Nanobody variants against a bacterial heme-binding protein

The surface that the nanobody covered on its target, a bacterial heme-binding protein, was mostly helical. A helix near the N terminus presented lysines and glutamates around an exposed isoleucine, and a helix near the C terminus added an arginine alongside them. All structures described here were modeled, and every effect on binding is a computed estimate that has not been tested by experiment.

Target sequence: MEISLQVAQDLVSKAIEKATIEFNAPICVAVCDKYGFLIAFGRMDGAPVRSIELSQGKAYTAARMGVDTDAFLERLHRENVPASYFCDQRLTGLPGGTVLKDAAGNMVGGAGISGLKPQEDLAIANMMAKRIKDI

Starting nanobody: EVQLVESGGGLVQAGGSLRLSCAASGFTFSSSTMYWYRQAPGKQRVVVASIDSLGETFYSNSVKGRFTISRDNAKNTVYLQMNSLKPEDTAVYYCARRAPFSLPGDLHWGQGTQVTVSS

This is the structural model for those sequences.
Amino acid sequence: MEISLQVAQDLVSKAIEKATIEFNAPICVAVCDKYGFLIAFGRMDGAPVRSIELSQGKAYTAARMGVDTDAFLERLHRENVPASYFCDQRLTGLPGGTVLKDAAGNMVGGAGISGLKPQEDLAIANMMAKRIKDI
Amino acid sequence: EVQLVESGGGLVQAGGSLRLSCAASGFTFSSSTMYWYRQAPGKQRVVVASIDSLGETFYSNSVKGRFTISRDNAKNTVYLQMNSLKPEDTAVYYCARRAPFSLPGDLHWGQGTQVTVSS
Repeated sequence: MEISLQVAQDLVSKAIEKATIEFNAPICVAVCDKYGFLIAFGRMDGAPVRSIELSQGKAYTAARMGVDTDAFLERLHRENVPASYFCDQRLTGLPGGTVLKDAAGNMVGGAGISGLKPQEDLAIANMMAKRIKDI
Repeated sequence: EVQLVESGGGLVQAGGSLRLSCAASGFTFSSSTMYWYRQAPGKQRVVVASIDSLGETFYSNSVKGRFTISRDNAKNTVYLQMNSLKPEDTAVYYCARRAPFSLPGDLHWGQGTQVTVSS
């Protein structure tokens, strides 16, 4: 299964809706394919500049490592290794990245949210992961 | 011609309930995201809730747990069930529509219905 542009754009739009309505604050949101290449990206007016790269890095990390970024961080701590040992400078352990899976459970990509508190970024990312199963 | 007609507003005591309806015509209702906004006296119009074509809902923090947005695609109608009403919920409530894949801010508006919550 491959994420189409249309599906990726729907996920970006819904992430922005949730941020606007439920948190009233701007985010950056990224959706990438299962290889970590960007498909769609949204930058809300007023989002922190650092969130531009962070949202993309979170989506990338989830796709490349096959785990949510908070789980990746826990692995780094448990194994006492830095992310740099994976020879990939784009990896981040910051919460807000999630694996996207289709209804059959196959990994199809990654999503990343940046701009809110970590738990709020995660809430949006989890909504995207749940939503893609219905598309 | 897009038309959105709200109904169900009125005066209610604090703690009470109202159900707003919005009858829609002139567009493909089942594929549109529908919204409720409200405008309190002297304030800007703010979003209260949304529901998209897949039934996903979002609620502002001020109404979450008290209000429920729903839709009936067979009747081209969106609803807002308002429970546990408070005086601060007093506002004109507007139904709004966004076409699929349209930009934010490309909304069509109804005329509004007044909700007044007395203490």

Residues are numbered sequentially along each chain, not by an antibody scheme. In the starting model, the binder's Tyr35 and Arg98 converged on target Glu17. Binder Asp52 formed salt bridges with target Lys14 and Arg131, and binder Glu56 shared that arginine. The binder's Phe58 and Val47 covered target Ile21, while its Asn61 and Lys64 met the backbone and side chain, respectively, of target Glu22. Each trial altered the best nanobody so far, the incumbent, and was judged against it.

Trial 1. Phe101Gly, in CDR3, improved predicted binding. The phenylalanine had rested against target Gln6, whereas the glycine made no lasting contact with the target. Losing a contact does not by itself explain a gain, although glycine may have let the loop settle into a more favorable conformation. The variant became the incumbent.

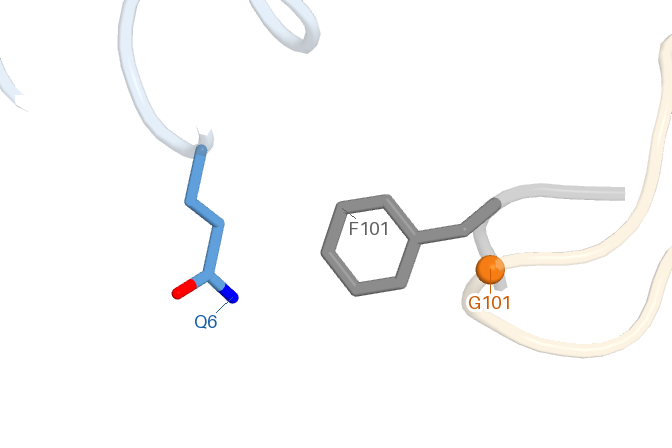
Phe101Gly beside target Gln6, with the old side chain in gray, the new residue in orange and the target in blue. Each close-up shows one of several predicted models, with close polar atoms joined by dashes; the discussion ignores those that don't recur across predictions.

Trial 2. With Arg98Ile, also in CDR3, predicted affinity fell sharply. Arg98 had formed a salt bridge with target Glu17 while lying close to the like charge of target Lys14. Isoleucine removed both interactions and found no steady partner of its own. The bridge was apparently worth much more than any relief from repulsion, and Arg98 stayed.

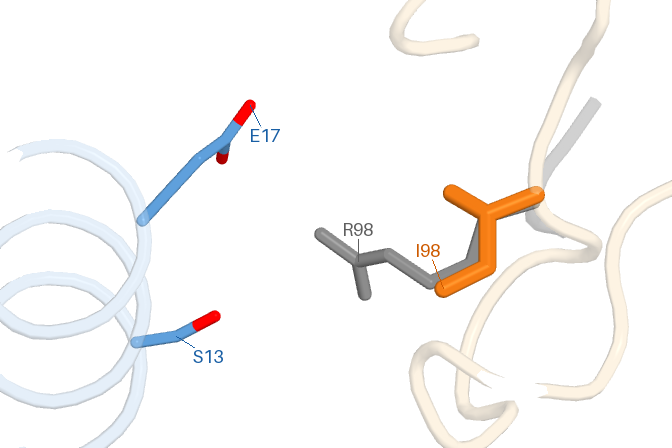
Arg98Ile, shown with target Ser13 and Glu17.

Trial 3. The CDR1 substitution Thr33Asn left predicted binding essentially unchanged. Threonine only grazed target Lys14 and Glu17, and asparagine did the same. Exchanging one small polar side chain for another neither made nor broke a substantial contact, and the incumbent was kept.

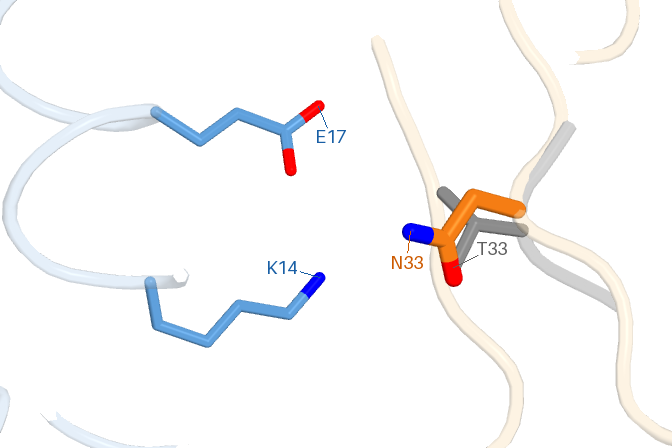
Thr33Asn, shown with target Lys14 and Glu17.

Trial 4. Predicted binding was greatly reduced by Phe58Gln, in CDR2. The ring had lain across target Glu17, Lys18, Ile21 and Glu22, where the isoleucine and the aliphatic stems of the charged residues offer a nonpolar patch. With glutamine, the model no longer placed the nanobody reliably, so no new contacts could be read. A neutral, polar amide was probably a poor cover for that patch, and the substitution was dropped.

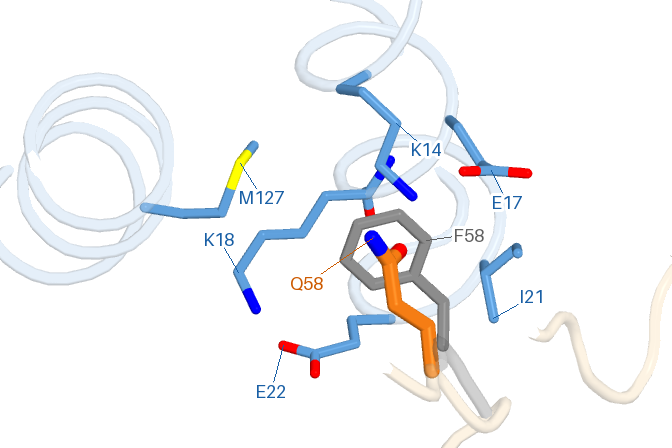
Phe58Gln among target Lys14, Glu17, Lys18, Ile21, Glu22 and Met127.

Trial 5. Predicted affinity rose with Gly105Phe, in CDR3. Glycine had made no persistent contact, but the new ring lay against target Glu17 and Thr20, and the neighboring binder Pro104 came to rest on target Ser13. Contacts also shifted around target Lys14, which gained a salt bridge to binder Glu56 and packing from Phe58 while losing its packing against Asp52. The bridge from binder Lys64 to target Glu22 was lost as well. The added coverage of the helix most likely accounted for the net gain, and Phe105 was carried forward.

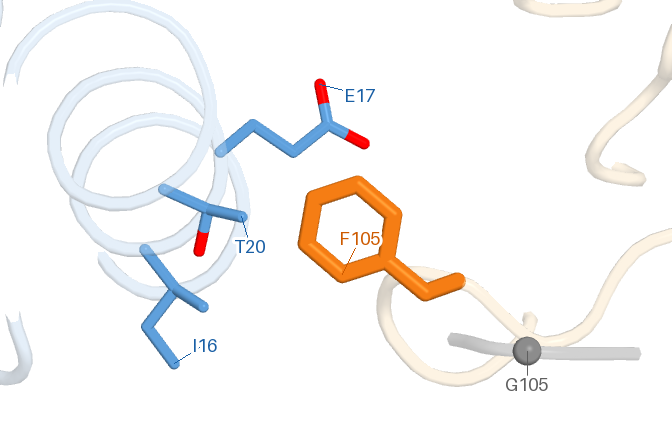
Gly105Phe, shown with target Ile16, Glu17 and Thr20.

Trial 6. Thr33Val, in CDR1, reduced predicted binding. Both side chains merely brushed target Glu17, so the contacts offered no explanation. Valine has nearly the shape of threonine but lacks its hydroxyl, and since asparagine had been tolerated, the position may prefer a polar group. Thr33 was retained.

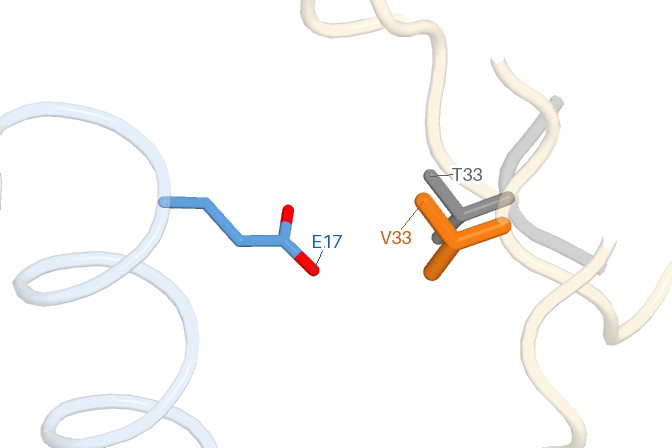
Thr33Val beside target Glu17.

Trial 7. Asp52Gln, in CDR2, brought a steep fall in predicted affinity. The aspartate had paired with both Lys14 and Arg131 of the target, tying the binder to the two helices at once. The glutamine variant had no dependable binding orientation. Glutamine is uncharged and one carbon longer, and either difference could have upset a site suited to a short carboxylate between two positive groups. The incumbent stood.

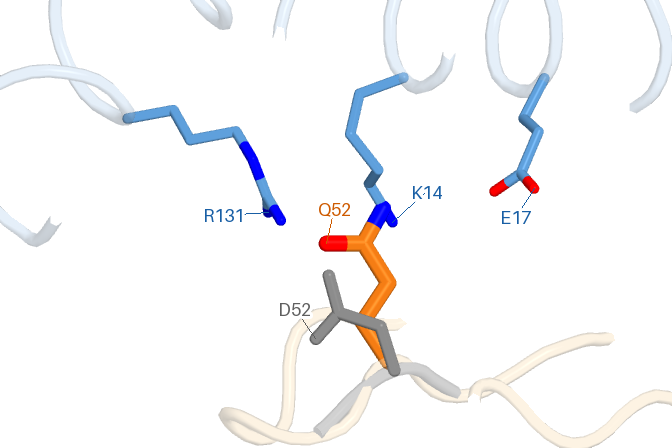
Asp52Gln, with the variant laid onto the earlier design's pose, near target Lys14, Glu17 and Arg131.

Trial 8. With Tyr35Leu, in CDR1, predicted binding was reduced. Tyrosine had both packed against target Glu17 and hydrogen-bonded to it, while leucine kept no steady contact with the target. Being shorter and without a hydroxyl, leucine presumably could supply neither the reach nor the hydrogen-bond donor for that glutamate. Tyr35 remained.

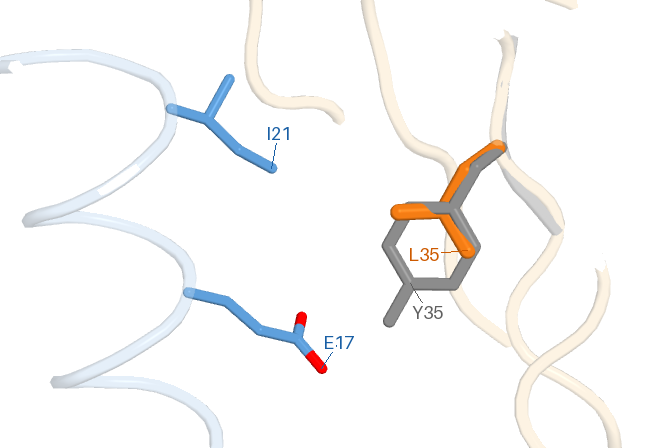
Tyr35Leu, shown with target Glu17 and Ile21.

Trial 9. Predicted affinity fell a long way with the CDR2 substitution Glu56Ile. In the incumbent, Glu56 formed salt bridges with target Lys14 and Arg131, whereas isoleucine only skimmed the arginine. Packing against Lys14 also passed from binder Phe58 back to Asp52. A branched hydrocarbon cannot pair with either charge, and the result suggested that this basic patch favored a second acid beside Asp52. The substitution was not kept.

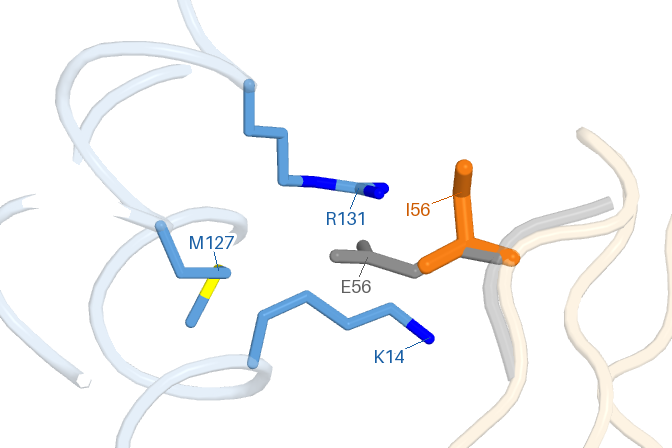
Glu56Ile, shown with target Lys14, Met127 and Arg131.

Trial 10. Phe58Asp reduced predicted binding. The ring had by then spanned target Lys14, Glu17, Lys18, Ile21 and Glu22. Aspartate still touched Ile21 and formed a salt bridge with Lys18, but it also brought its negative charge close to Glu22. Elsewhere, binder Lys64 recovered its bridge to target Glu22, while binder Glu56 lost its bridges to target Lys14 and Arg131. The ion pair with Lys18 may explain why aspartate cost less than glutamine had, though it seemingly could not replace the broad nonpolar contact. The incumbent stayed as it was.

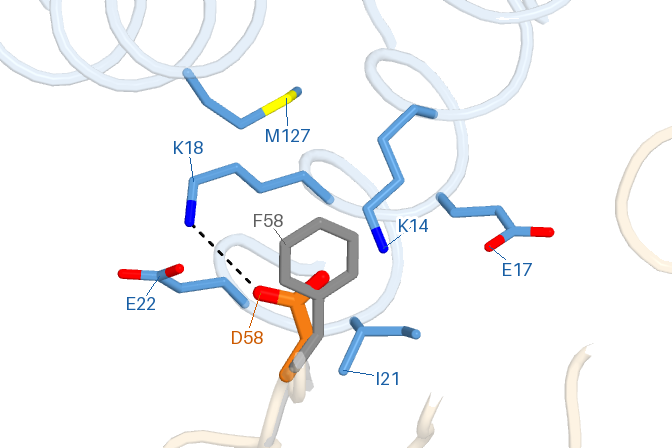
Phe58Asp among target Lys14, Glu17, Lys18, Ile21, Glu22 and Met127.

Trial 11. Predicted binding was severely reduced by Tyr35Trp. In place of the tyrosine's defined packing and hydrogen bond at target Glu17, the model gave no trustworthy arrangement of the complex. The indole is bulkier and carries its donor in a different place, so it may have crowded the site without satisfying the glutamate. Taken with the leucine result, this pointed to a preference for tyrosine's particular length and hydroxyl, and Tyr35 was kept.

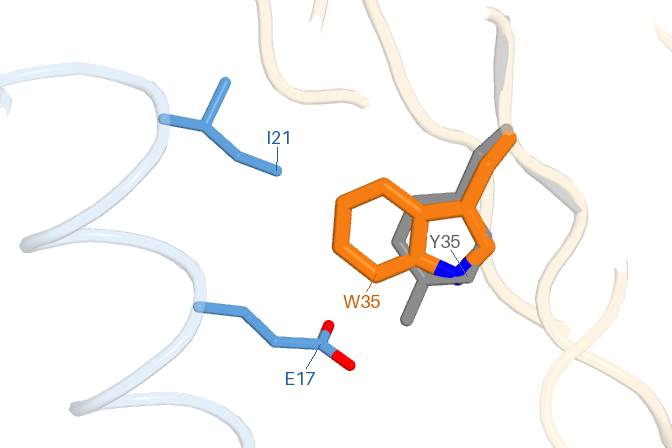
Tyr35Trp, with the variant superimposed on the earlier design's pose, beside target Glu17 and Ile21.

Trial 12. The pair Phe58Leu/Leu103Pro raised predicted affinity. In CDR2, Leu58 preserved the packing against target Glu17, Lys18, Ile21 and Glu22, giving up only Lys14. In CDR3, position 103 had no lasting contact with the target as either leucine or proline. Binder Glu56 lost its bridge to target Lys14 and came near the like charge of target Asp134. These contacts did not obviously explain a gain. Leucine may have fitted the patch more comfortably, or proline may have stiffened the loop, but neither was tried alone and so neither could be credited. Both passed into the new incumbent.

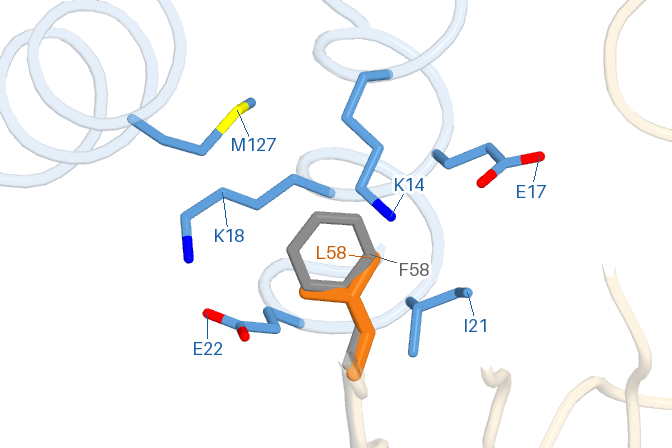
Phe58Leu among target Lys14, Glu17, Lys18, Ile21, Glu22 and Met127.

Trial 13. With Ser31Lys/Leu58Asp, predicted affinity fell. Position 31, in CDR1, had no steady target partner before or after. Asp58 behaved as it had earlier, bridging to target Lys18 and touching Ile21 while sitting near the like charge of Glu22, and the wider packing of leucine was gone. The resemblance to trial 10 made the aspartate the likelier cause, although a contribution from Lys31 could not be excluded. Neither substitution was adopted.

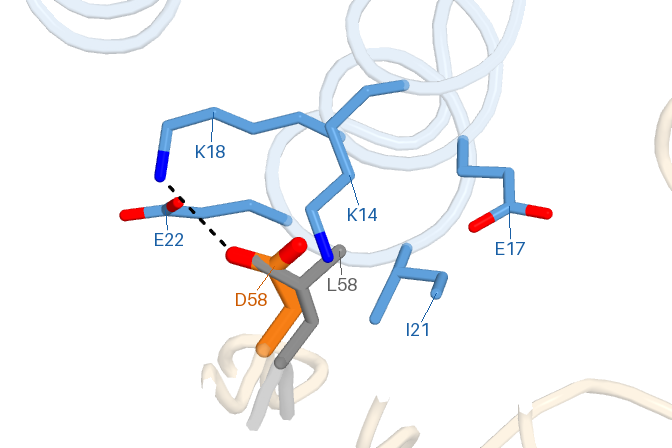
Leu58Asp among target Lys14, Glu17, Lys18, Ile21 and Glu22.

Trial 14. Asp52Asn/Pro104Asn greatly reduced predicted binding. In the incumbent, Asp52 bridged target Lys14 and Arg131, and Pro104 in CDR3 lay against target Ser13 and Ile16. The variant could not be positioned on the target with any certainty. Asparagine keeps the size of aspartate without its charge, so the result agreed with the need for an acid suggested by trial 7. Losing the proline's packing and rigidity could also have mattered, and the two effects were not separated. Both original residues stayed.

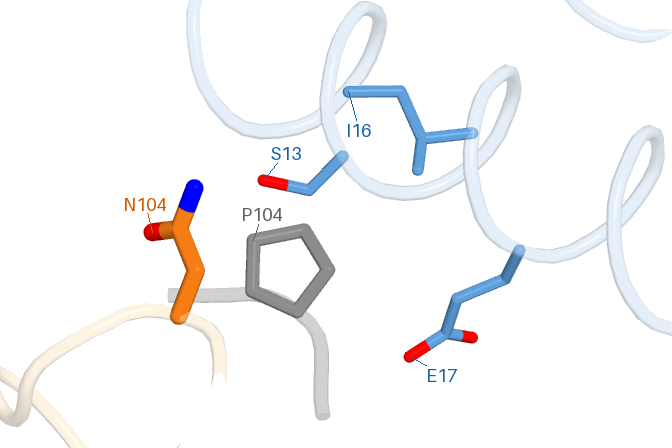
Pro104Asn, with the variant laid onto the earlier design's pose, near target Ser13, Ile16 and Glu17.

Trial 15. Leu58Lys caused a large fall in predicted affinity. Leucine had covered target Glu17, Lys18, Ile21 and Glu22, whereas the lysine variant yielded no well-defined complex. Although two target glutamates lay nearby, lysine would probably have put a positive charge over Ile21 and next to target Lys18, the residue with which aspartate had found some compensation. Leu58 was retained.

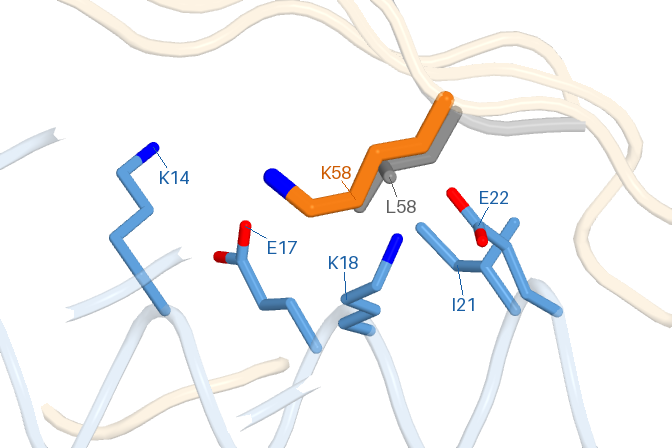
Leu58Lys among target Lys14, Glu17, Lys18, Ile21 and Glu22.

The best design overall was the incumbent from trial 12, which differed from the start by Phe58Leu/Phe101Gly/Leu103Pro/Gly105Phe. Its predicted binding was greatly improved over that of the starting nanobody, and its interface was modeled with confidence.

Final nanobody: EVQLVESGGGLVQAGGSLRLSCAASGFTFSSSTMYWYRQAPGKQRVVVASIDSLGETLYSNSVKGRFTISRDNAKNTVYLQMNSLKPEDTAVYYCARRAPGSPPFDLHWGQGTQVTVSS

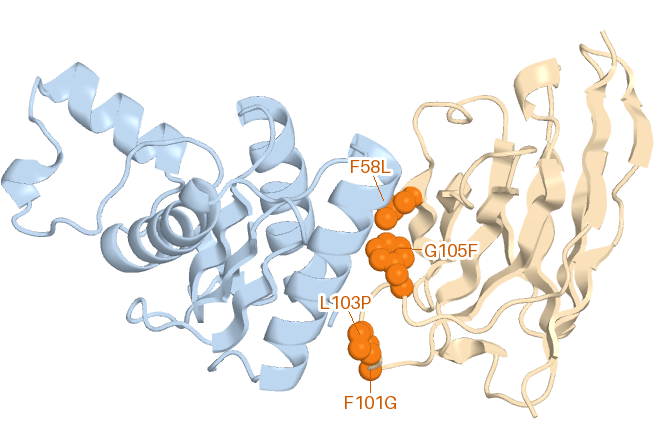
The whole final complex, with the target in pale blue, the binder in pale orange and the side chains that differ from the start as orange spheres.

Taken together, the predictions favored a binder that matched the charges on this helical face and covered the nonpolar surface between them. Target Glu17 was best served by tyrosine at binder position 35 and arginine at 98, and target Lys14 and Arg131 by aspartate at 52. Glutamate was strongly preferred to isoleucine at 56, though its salt bridges were absent from the final model, which leaves its role less certain. The framework residues Val47, Asn61 and Lys64 also contacted the target, at Ile21 and Glu22, but were never varied.

For packing, the predictions favored a hydrophobic side chain, leucine or phenylalanine, at binder position 58 over target Ile21, and phenylalanine at 105 against target Glu17 and Thr20, with binder Pro104 alongside on target Ser13 and Ile16. Glycine did better than phenylalanine at 101, and a small polar residue suited 33. The changes to avoid, by these predictions, were removing the charge at 52, 56 or 98, replacing Tyr35 with either a shorter or a bulkier side chain, and putting a polar or charged residue at 58, even one able to form a salt bridge.